# Side-chain changes in a nanobody against Haliotis perlucin-like protein

A surface that mixes aliphatic and aromatic side chains with charged ones sets a binder two tasks: to cover the nonpolar groups, and to leave nearby charges with either water or a partner. This site on the perlucin-like protein of Haliotis is such a surface, assembled from helices, strands and loops.

Target sequence: MFSLKVLVIMCSMFGTAVGECPSGYLRHEESCYALIYIKASWAEAAVYCQAVGAHLAYVETASEQNFLEGLLGRSSSSLSTGYVWLGAIEYLVRGEWQWGFKGGKVVQTWWNPGSPEYISKNGERQACLTLTRSLGFKWNDEFCDVRHNFICETDAAEPGSLVG

Starting nanobody (VHH) sequence: EVQLVESGGGLVQAGGSLRLSCAASGFTFKNAEMGWYRQAPGKQRVVVASILLEFLTDYPDSVKGRFTISRDNAKNTVYLQMNSLKPEDTAVYYCAKYDLGSPPPSHWGQGTQVTVSS

Computed backbone of the complex, before any changes:
Amino acid sequence: MFSLKVLVIMCSMFGTAVGECPSGYLRHEESCYALIYIKASWAEAAVYCQAVGAHLAYVETASEQNFLEGLLGRSSSSLSTGYVWLGAIEYLVRGEWQWGFKGGKVVQTWWNPGSPEYISKNGERQACLTLTRSLGFKWNDEFCDVRHNFICETDAAEPGSLVG
Amino acid sequence: EVQLVESGGGLVQAGGSLRLSCAASGFTFKNAEMGWYRQAPGKQRVVVASILLEFLTDYPDSVKGRFTISRDNAKNTVYLQMNSLKPEDTAVYYCAKYDLGSPPPSHWGQGTQVTVSS
């Protein structure tokens, strides 16, 4: 005897995996994204995303970049600044960007023309990655202690998860 | 159900201080963004402080340096310390809860009156 719950699970096994996102997240492919409207430094944003089981968003494909451009375009009037944090930093080797401290190297990029600028001020360098509103939400380097809105990313939950 | 109950309002002389409290229930408090708003007579309700986690805070320039938001996750309580109060700070103050990914607050308390006399 198969219950309705069992039928739903079996349908998920034969089709595209349909995971759900936590409340407040929007799904794109296998990931969930949430725009966070409080301003934070890059490090504070990274800590928040981690505390809620996510990370600052990674952008590894054109599909992901296009999705985030659309999301931010629709939310543009609600942004606190003209910039939104992503999870990449230039940390160990000048010119080499990586996703967080444990993520892989950034390979494909969507820099604004002339970015990254690597501007230095008072011994600090622009070493953290933003999406820039005035440039169609393409990439820009920014001082990591400046406060911006940010995007958290997590994996979509698998159908039938016992977590509830 | 989400409940937000403000307290600590009252009458205070200009230059004085007040501390507002908001007792919260009905949701996972520690993960929620919380805020304080105020509504002066005849004006729209505007944000005066927001907090995410115990350390991510934000303030408009009009109160920056005078107001401090904080929270006690063990007591499910958010606070607003208001110093150097001015008559312009006279308003009904509301505690607010945000839903993730939504800029306007999803829930409000009933408000507490703060009156700053000259």

Each round made one change to the running best and was compared with it. All structures and effects described here came from computation, and none was measured in the laboratory. Residues are numbered sequentially along each chain, not by an antibody scheme.

1. The first change, L100V, shortened a CDR3 leucine that lay against the target's Gly24, Tyr25, Ala34 and Ile36. Predicted affinity increased, and the variant became the running best. Val100 kept only the contacts with Gly24 and Tyr25, so wider coverage was not the explanation. Valine branches at its beta carbon, next to the backbone, and that restriction may have steadied the loop.

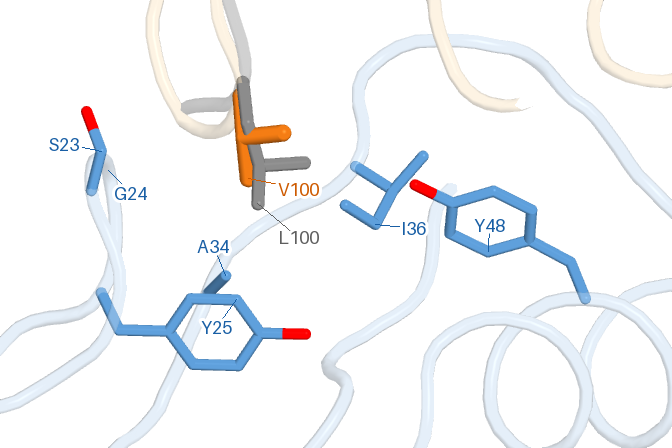
L100V beside target Gly24, Tyr25, Ala34 and Ile36, with the old side chain gray, the new one orange and target residues blue. Dashes in these pictures mark polar contacts in a single prediction; a bond that most other predictions lack is treated as absent in the text.

2. In CDR1, E33L replaced a glutamate that only grazed the target's Ile38. The modelled interface improved greatly, and the change was carried forward. Leu33 settled against Ile38, and the binder's Asp58 also came into contact with that residue. A carboxylate is costly to remove from water beside a hydrocarbon, so a nonpolar side chain of similar length probably suited this spot much better.

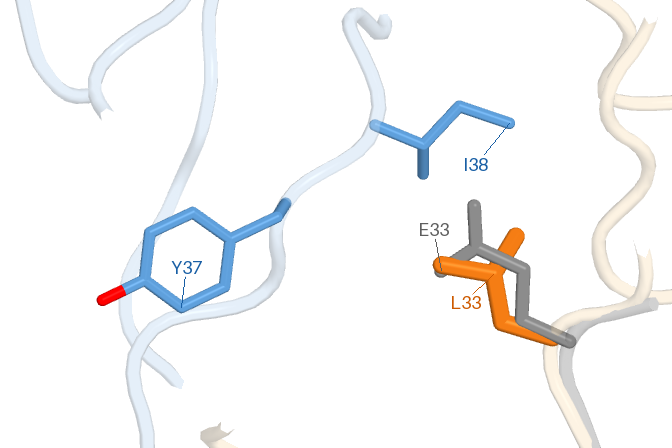
E33L with target Tyr37 and Ile38.

3. The binder's Asn31, also in CDR1, rested on the target's Val52, and N31Y put an aromatic ring there. Predicted affinity decreased, so asparagine stayed. Tyr31 met the same valine and found no additional partner. The contacts did not explain the loss, although the ring may have been awkwardly large.

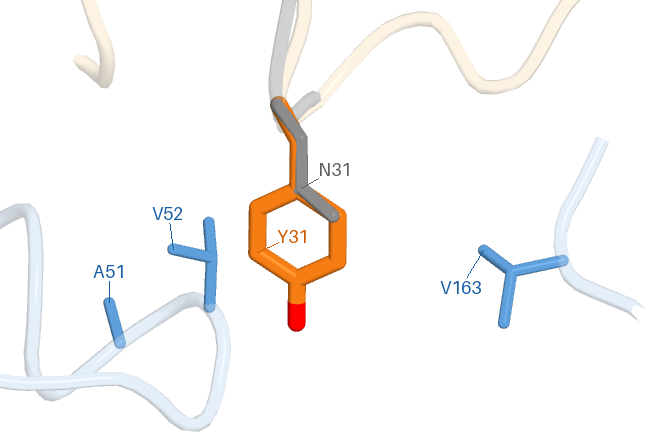
N31Y with target Ala51, Val52 and Val163.

4. S102V exchanged a CDR3 serine, in marginal contact with the target's Tyr37, for valine. This was predicted to destabilize the complex severely and was dropped. Val102 engaged Tyr37 no more than serine had, leaving no visible cause at the interface. One possibility is that the loop needed a small or polar residue just before its run of prolines.

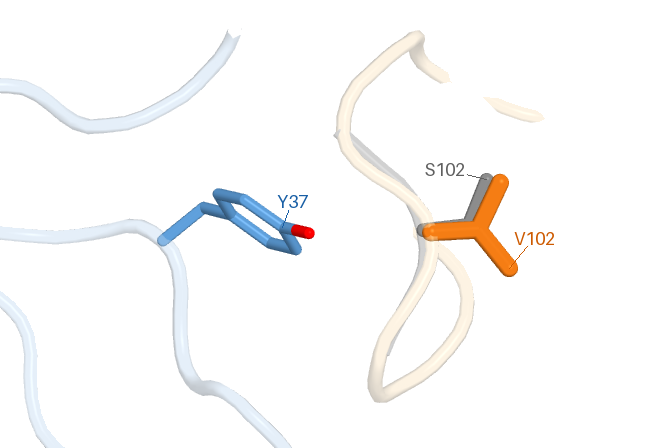
S102V beside target Tyr37.

5. L33P introduced proline where the binder's leucine pressed on the target's Ile38. The modelled interface deteriorated, and Leu33 was retained. Pro33 only brushed target Ile38 and Tyr48, and the CDR2 contacts shifted. Binder Ser50, Leu52 and Leu53 reached target Ile38, Phe150 and Ala51, respectively, while binder Phe55 left target Glu44 and binder Leu56 left target Ile38 and Ala40. Proline's compact ring probably could not reproduce leucine's fit.

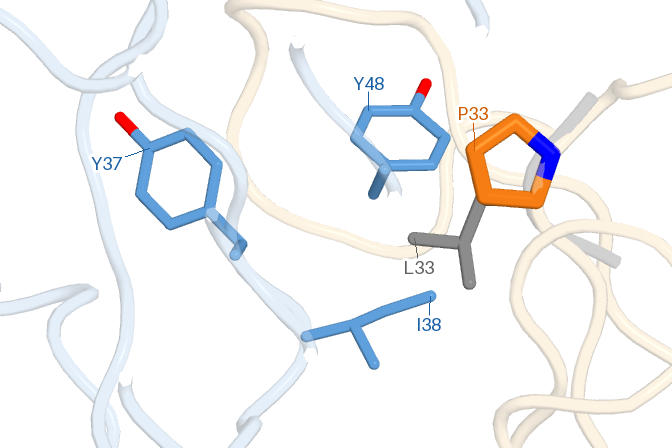
L33P with target Tyr37, Ile38 and Tyr48.

6. In the running best, CDR2 residue Leu56 touched the target's Ile38, Ala40 and Glu44, and L56I swapped it for its isomer. The change was predicted to stabilize the complex and was kept. Ile56 had the same partners, so the contacts alone offered no reason. Moving the branch toward the backbone may have given a snugger fit or favored an extended local conformation.

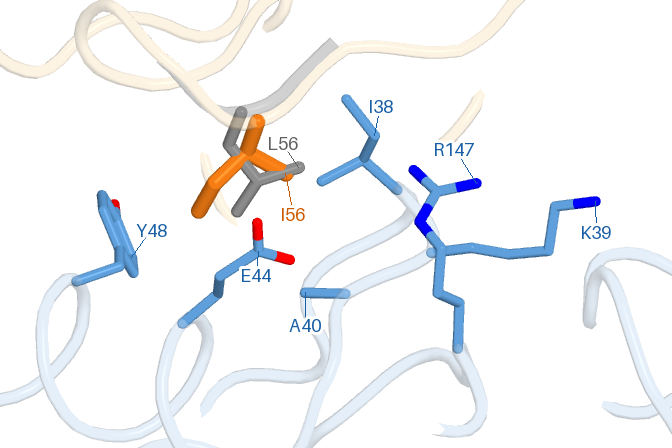
L56I among target Ile38, Ala40 and Glu44.

7. L33I applied the same swap to the CDR1 leucine lying on the target's Ile38. Predicted affinity decreased, and the running best kept leucine. Ile33 contacted target Ile38 and Tyr48, but CDR2 rearranged as it had with proline, making the same gains while binder Phe55 lost target Glu44 and binder Ile56 lost target Ile38 and Ala40. The repeated pattern suggested that leucine's particular shape helped seat the neighboring loop.

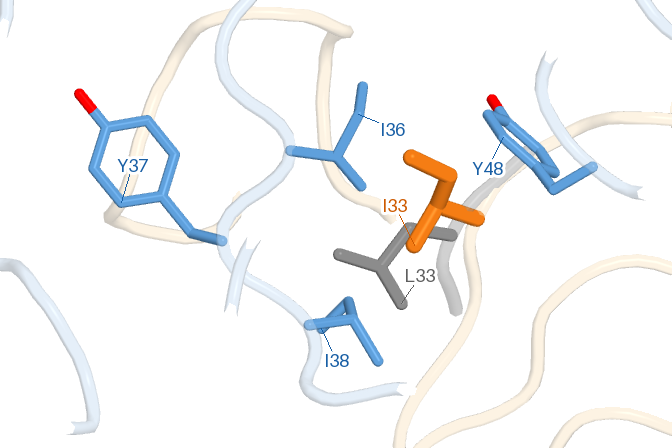
L33I with target Ile36, Tyr37, Ile38 and Tyr48.

8. L52F enlarged a CDR2 leucine nestled against the target's Ile38 and Tyr48. A steep decrease in predicted affinity followed, and the change was discarded. Phe52 touched target Tyr48 and Ala51 but no longer Ile38. The binder's Leu53, Phe55 and Ile56 also parted from target Tyr48, Glu44 and Ile38, respectively. The rigid ring apparently did not fit the leucine's space and displaced the surrounding loop.

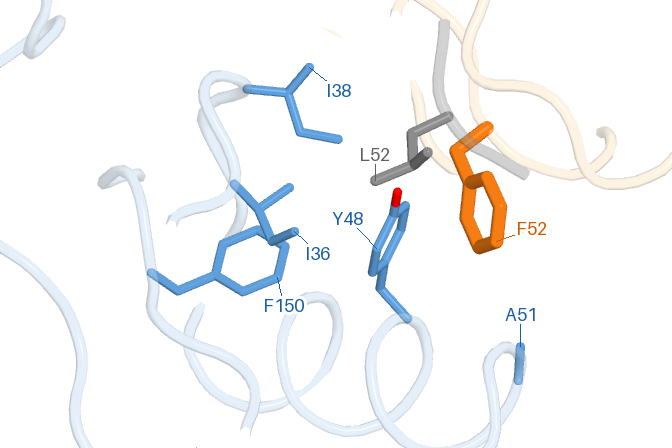
L52F with target Ile38, Tyr48, Ala51 and Phe150.

9. The binder's Thr57 made a backbone hydrogen bond to the target's Arg147, and T57W gave this CDR2 position an indole side chain. The modelled interface deteriorated sharply, so threonine remained. The variant could not be placed reliably on the target, and its contacts were unknown. Even a backbone bond depends on local geometry, which the bulky replacement may have disturbed.

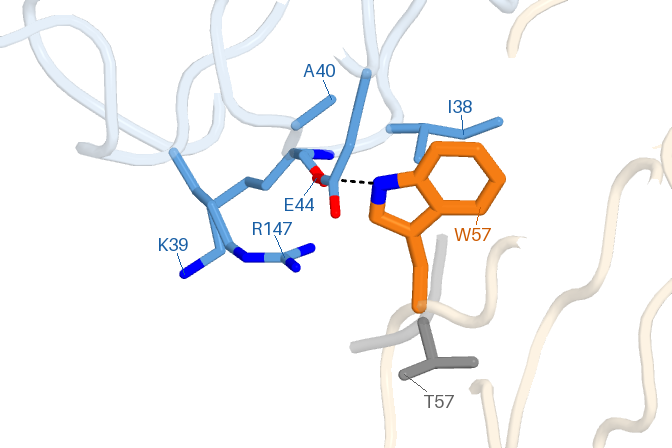
T57W near target Lys39, Glu44 and Arg147.

10. Next along CDR2, D58W replaced an aspartate that formed salt bridges with the target's Lys39 and Arg147 in the running best. The change was predicted to destabilize the complex greatly and was not kept. No dependable binding arrangement emerged. Neutral tryptophan cannot form salt bridges, so lost charge pairing was a likely cause, though this round could not separate it from added bulk.

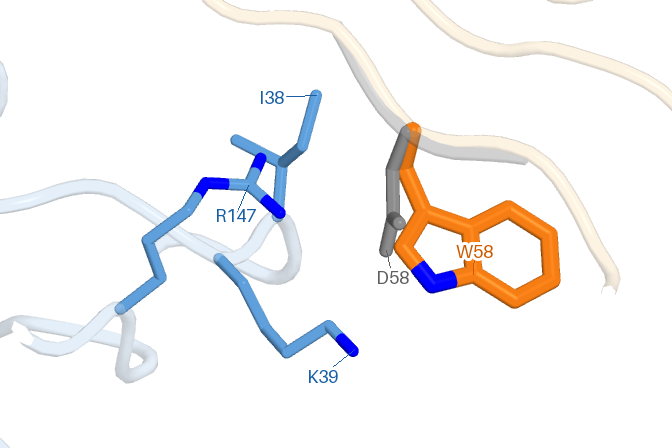
D58W laid onto the earlier design's pose, with target Ile38, Lys39 and Arg147.

11. S50Y placed tyrosine at a CDR2 serine that just reached the target's Ile38. Predicted affinity decreased markedly, and serine was retained. Tyr50 lay on Ile38 and hydrogen-bonded to the backbone of target Lys39, while binder Leu33, Leu52 and Leu53 gained target Tyr48, Phe150 and Val47, respectively. However, binder Phe55 lost target Glu44, and binder Ile56 lost target Ile38 and Ala40. Making room for the ring probably cost more than the new contacts returned.

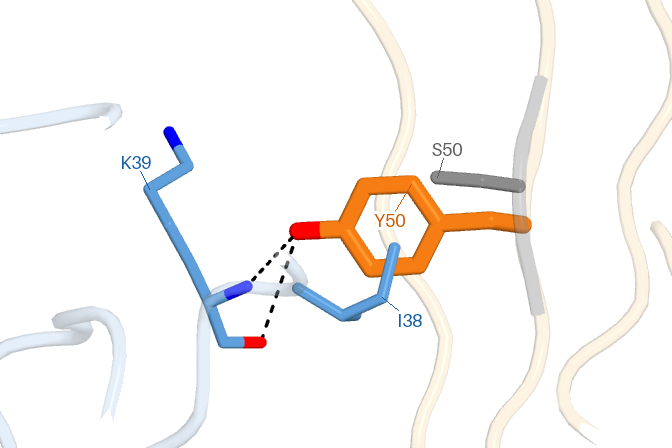
S50Y with target Ile38 and Lys39.

12. Back in CDR3, V100I added a carbon to the valine resting on the target's Gly24 and Tyr25. Predicted affinity was essentially unchanged, and Val100 stayed in the running best. Ile100 held both partners and also reached target Ile36, to no evident benefit. Together with the first round, this suggested that beta branching mattered more here than reach.

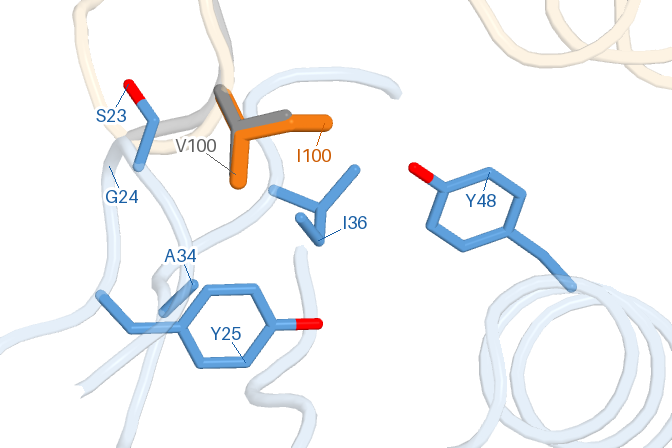
V100I with target Gly24, Tyr25 and Ile36.

13. N31I set an aliphatic side chain in place of the CDR1 asparagine adjoining the target's Val52. The modelled interface neither improved nor deteriorated appreciably, so the change was not adopted. Ile31 contacted the same valine. This position seemed to accept a medium-sized residue of either polarity more readily than it had tyrosine.

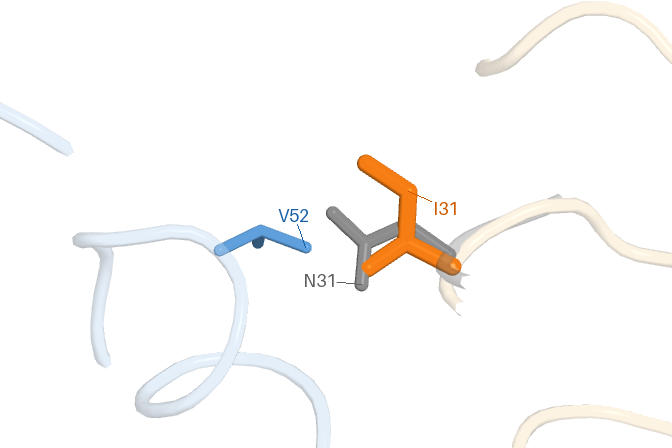
N31I beside target Val52.

14. The binder's Ile51 in CDR2 had only a glancing contact with the target's Ile38 before I51W turned it into tryptophan. Predicted affinity decreased drastically, and isoleucine stayed. The model gave no trustworthy placement for the variant. In nanobodies this isoleucine commonly faces into the domain, so a much larger residue may have distorted the support beneath CDR2.

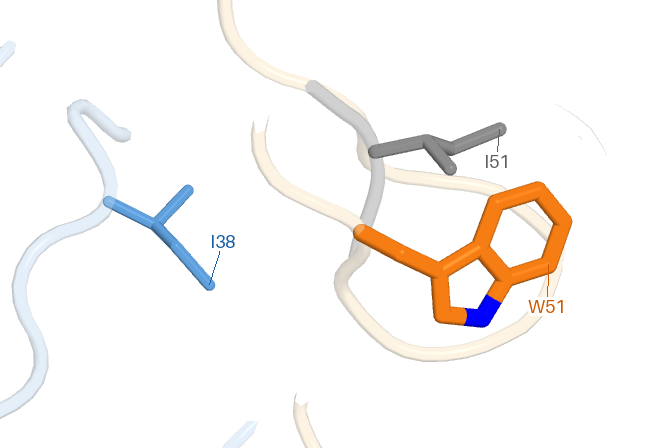
I51W beside target Ile38.

15. L52S substituted a small polar residue for the CDR2 leucine that spanned the target's Ile38 and Tyr48. Strong destabilization of the complex was predicted, and Leu52 was kept. The variant's position on the target was too uncertain for contacts to be assigned. Serine presumably left the nonpolar patch uncovered, and since phenylalanine had also fared badly, the position appeared to need both hydrophobicity and a matching shape.

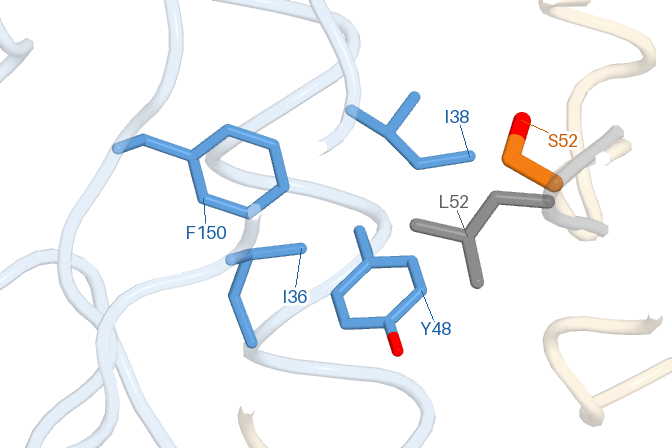
L52S with target Ile36, Ile38, Tyr48 and Phe150.

16. P103V removed a CDR3 proline that leaned on the target's Tyr37 and Ser78. The predicted stability of the complex held about level, leaving the running best as it was. Val103 maintained the contact with Tyr37 but not with Ser78. A compact nonpolar group against the tyrosine may have been all that this position required.

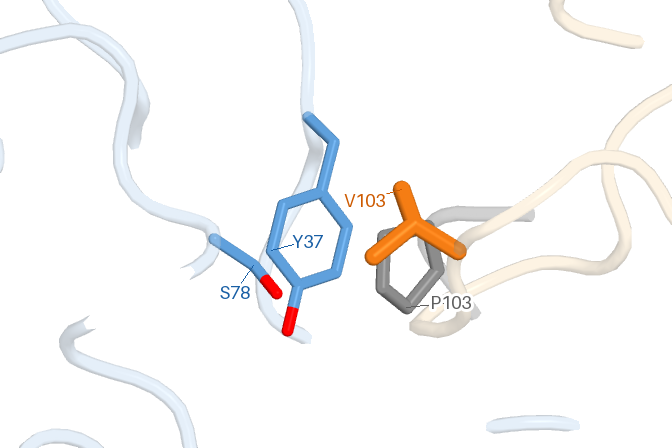
P103V with target Tyr37 and Ser78.

17. S50M lengthened the CDR2 serine at the fringe of the target's Ile38 into a methionine. There was little difference in predicted affinity, and Ser50 remained. Met50 made fuller contact with Ile38, without the shifts elsewhere that accompanied tyrosine. Its flexible chain could probably adapt to the available space, though filling that space brought no clear reward.

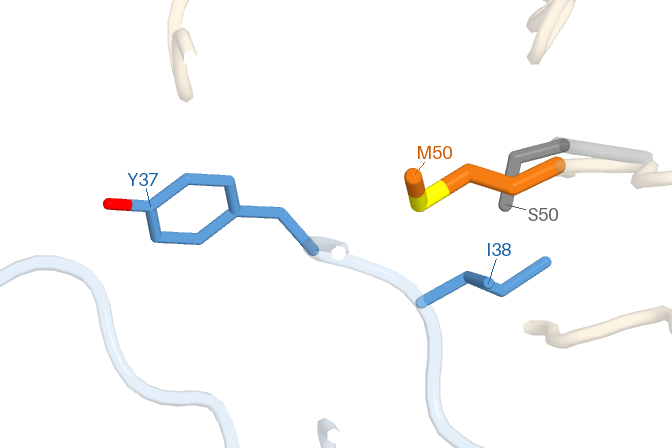
S50M with target Tyr37 and Ile38.

The best design overall combined E33L, L56I and L100V. Its predicted affinity was far higher than that of the starting nanobody, and its interface was modelled with confidence.

Final sequence: EVQLVESGGGLVQAGGSLRLSCAASGFTFKNALMGWYRQAPGKQRVVVASILLEFITDYPDSVKGRFTISRDNAKNTVYLQMNSLKPEDTAVYYCAKYDVGSPPPSHWGQGTQVTVSS

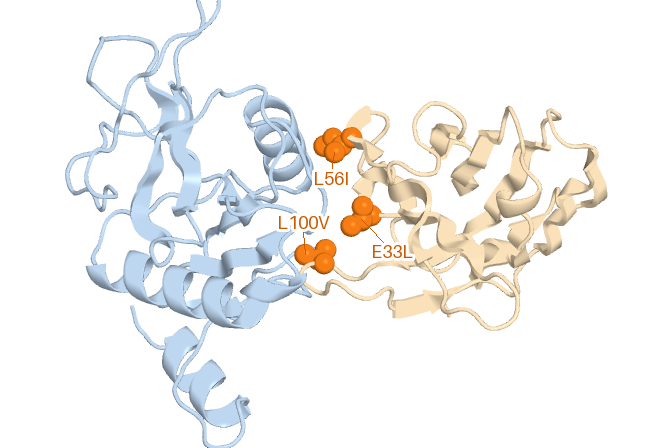
The whole final complex, with the target pale blue, the binder pale orange and the side chains that differ from the start as orange spheres.

Taken together, the predictions favored a binder that surrounded the target's Ile38 with closely fitting aliphatic side chains: leucine at binder positions 33 and 52, and isoleucine at 56. CDR2 carried most of the interface, with Leu52 and Leu53 on target Tyr48, and Phe55 on target Glu44 and Val47. Beside this patch, the favored design kept binder Thr57 with its backbone bond to target Arg147, and the negative charge of binder Asp58 opposite target Lys39 and Arg147. In CDR3, the predictions preferred valine or isoleucine at 100 and serine over valine at 102, while accepting proline or valine at 103. Binder position 31 tolerated asparagine or isoleucine, and position 50 serine or methionine.

The predictions argued against glutamate, proline or isoleucine at binder position 33, serine at 52, and the aromatic replacements tried at 31, 50, 51, 52, 57 and 58. Extra contacts did not by themselves raise predicted affinity, and every variant in which binder position 56 was seen to part from the target's Ile38 had a poorer modelled interface.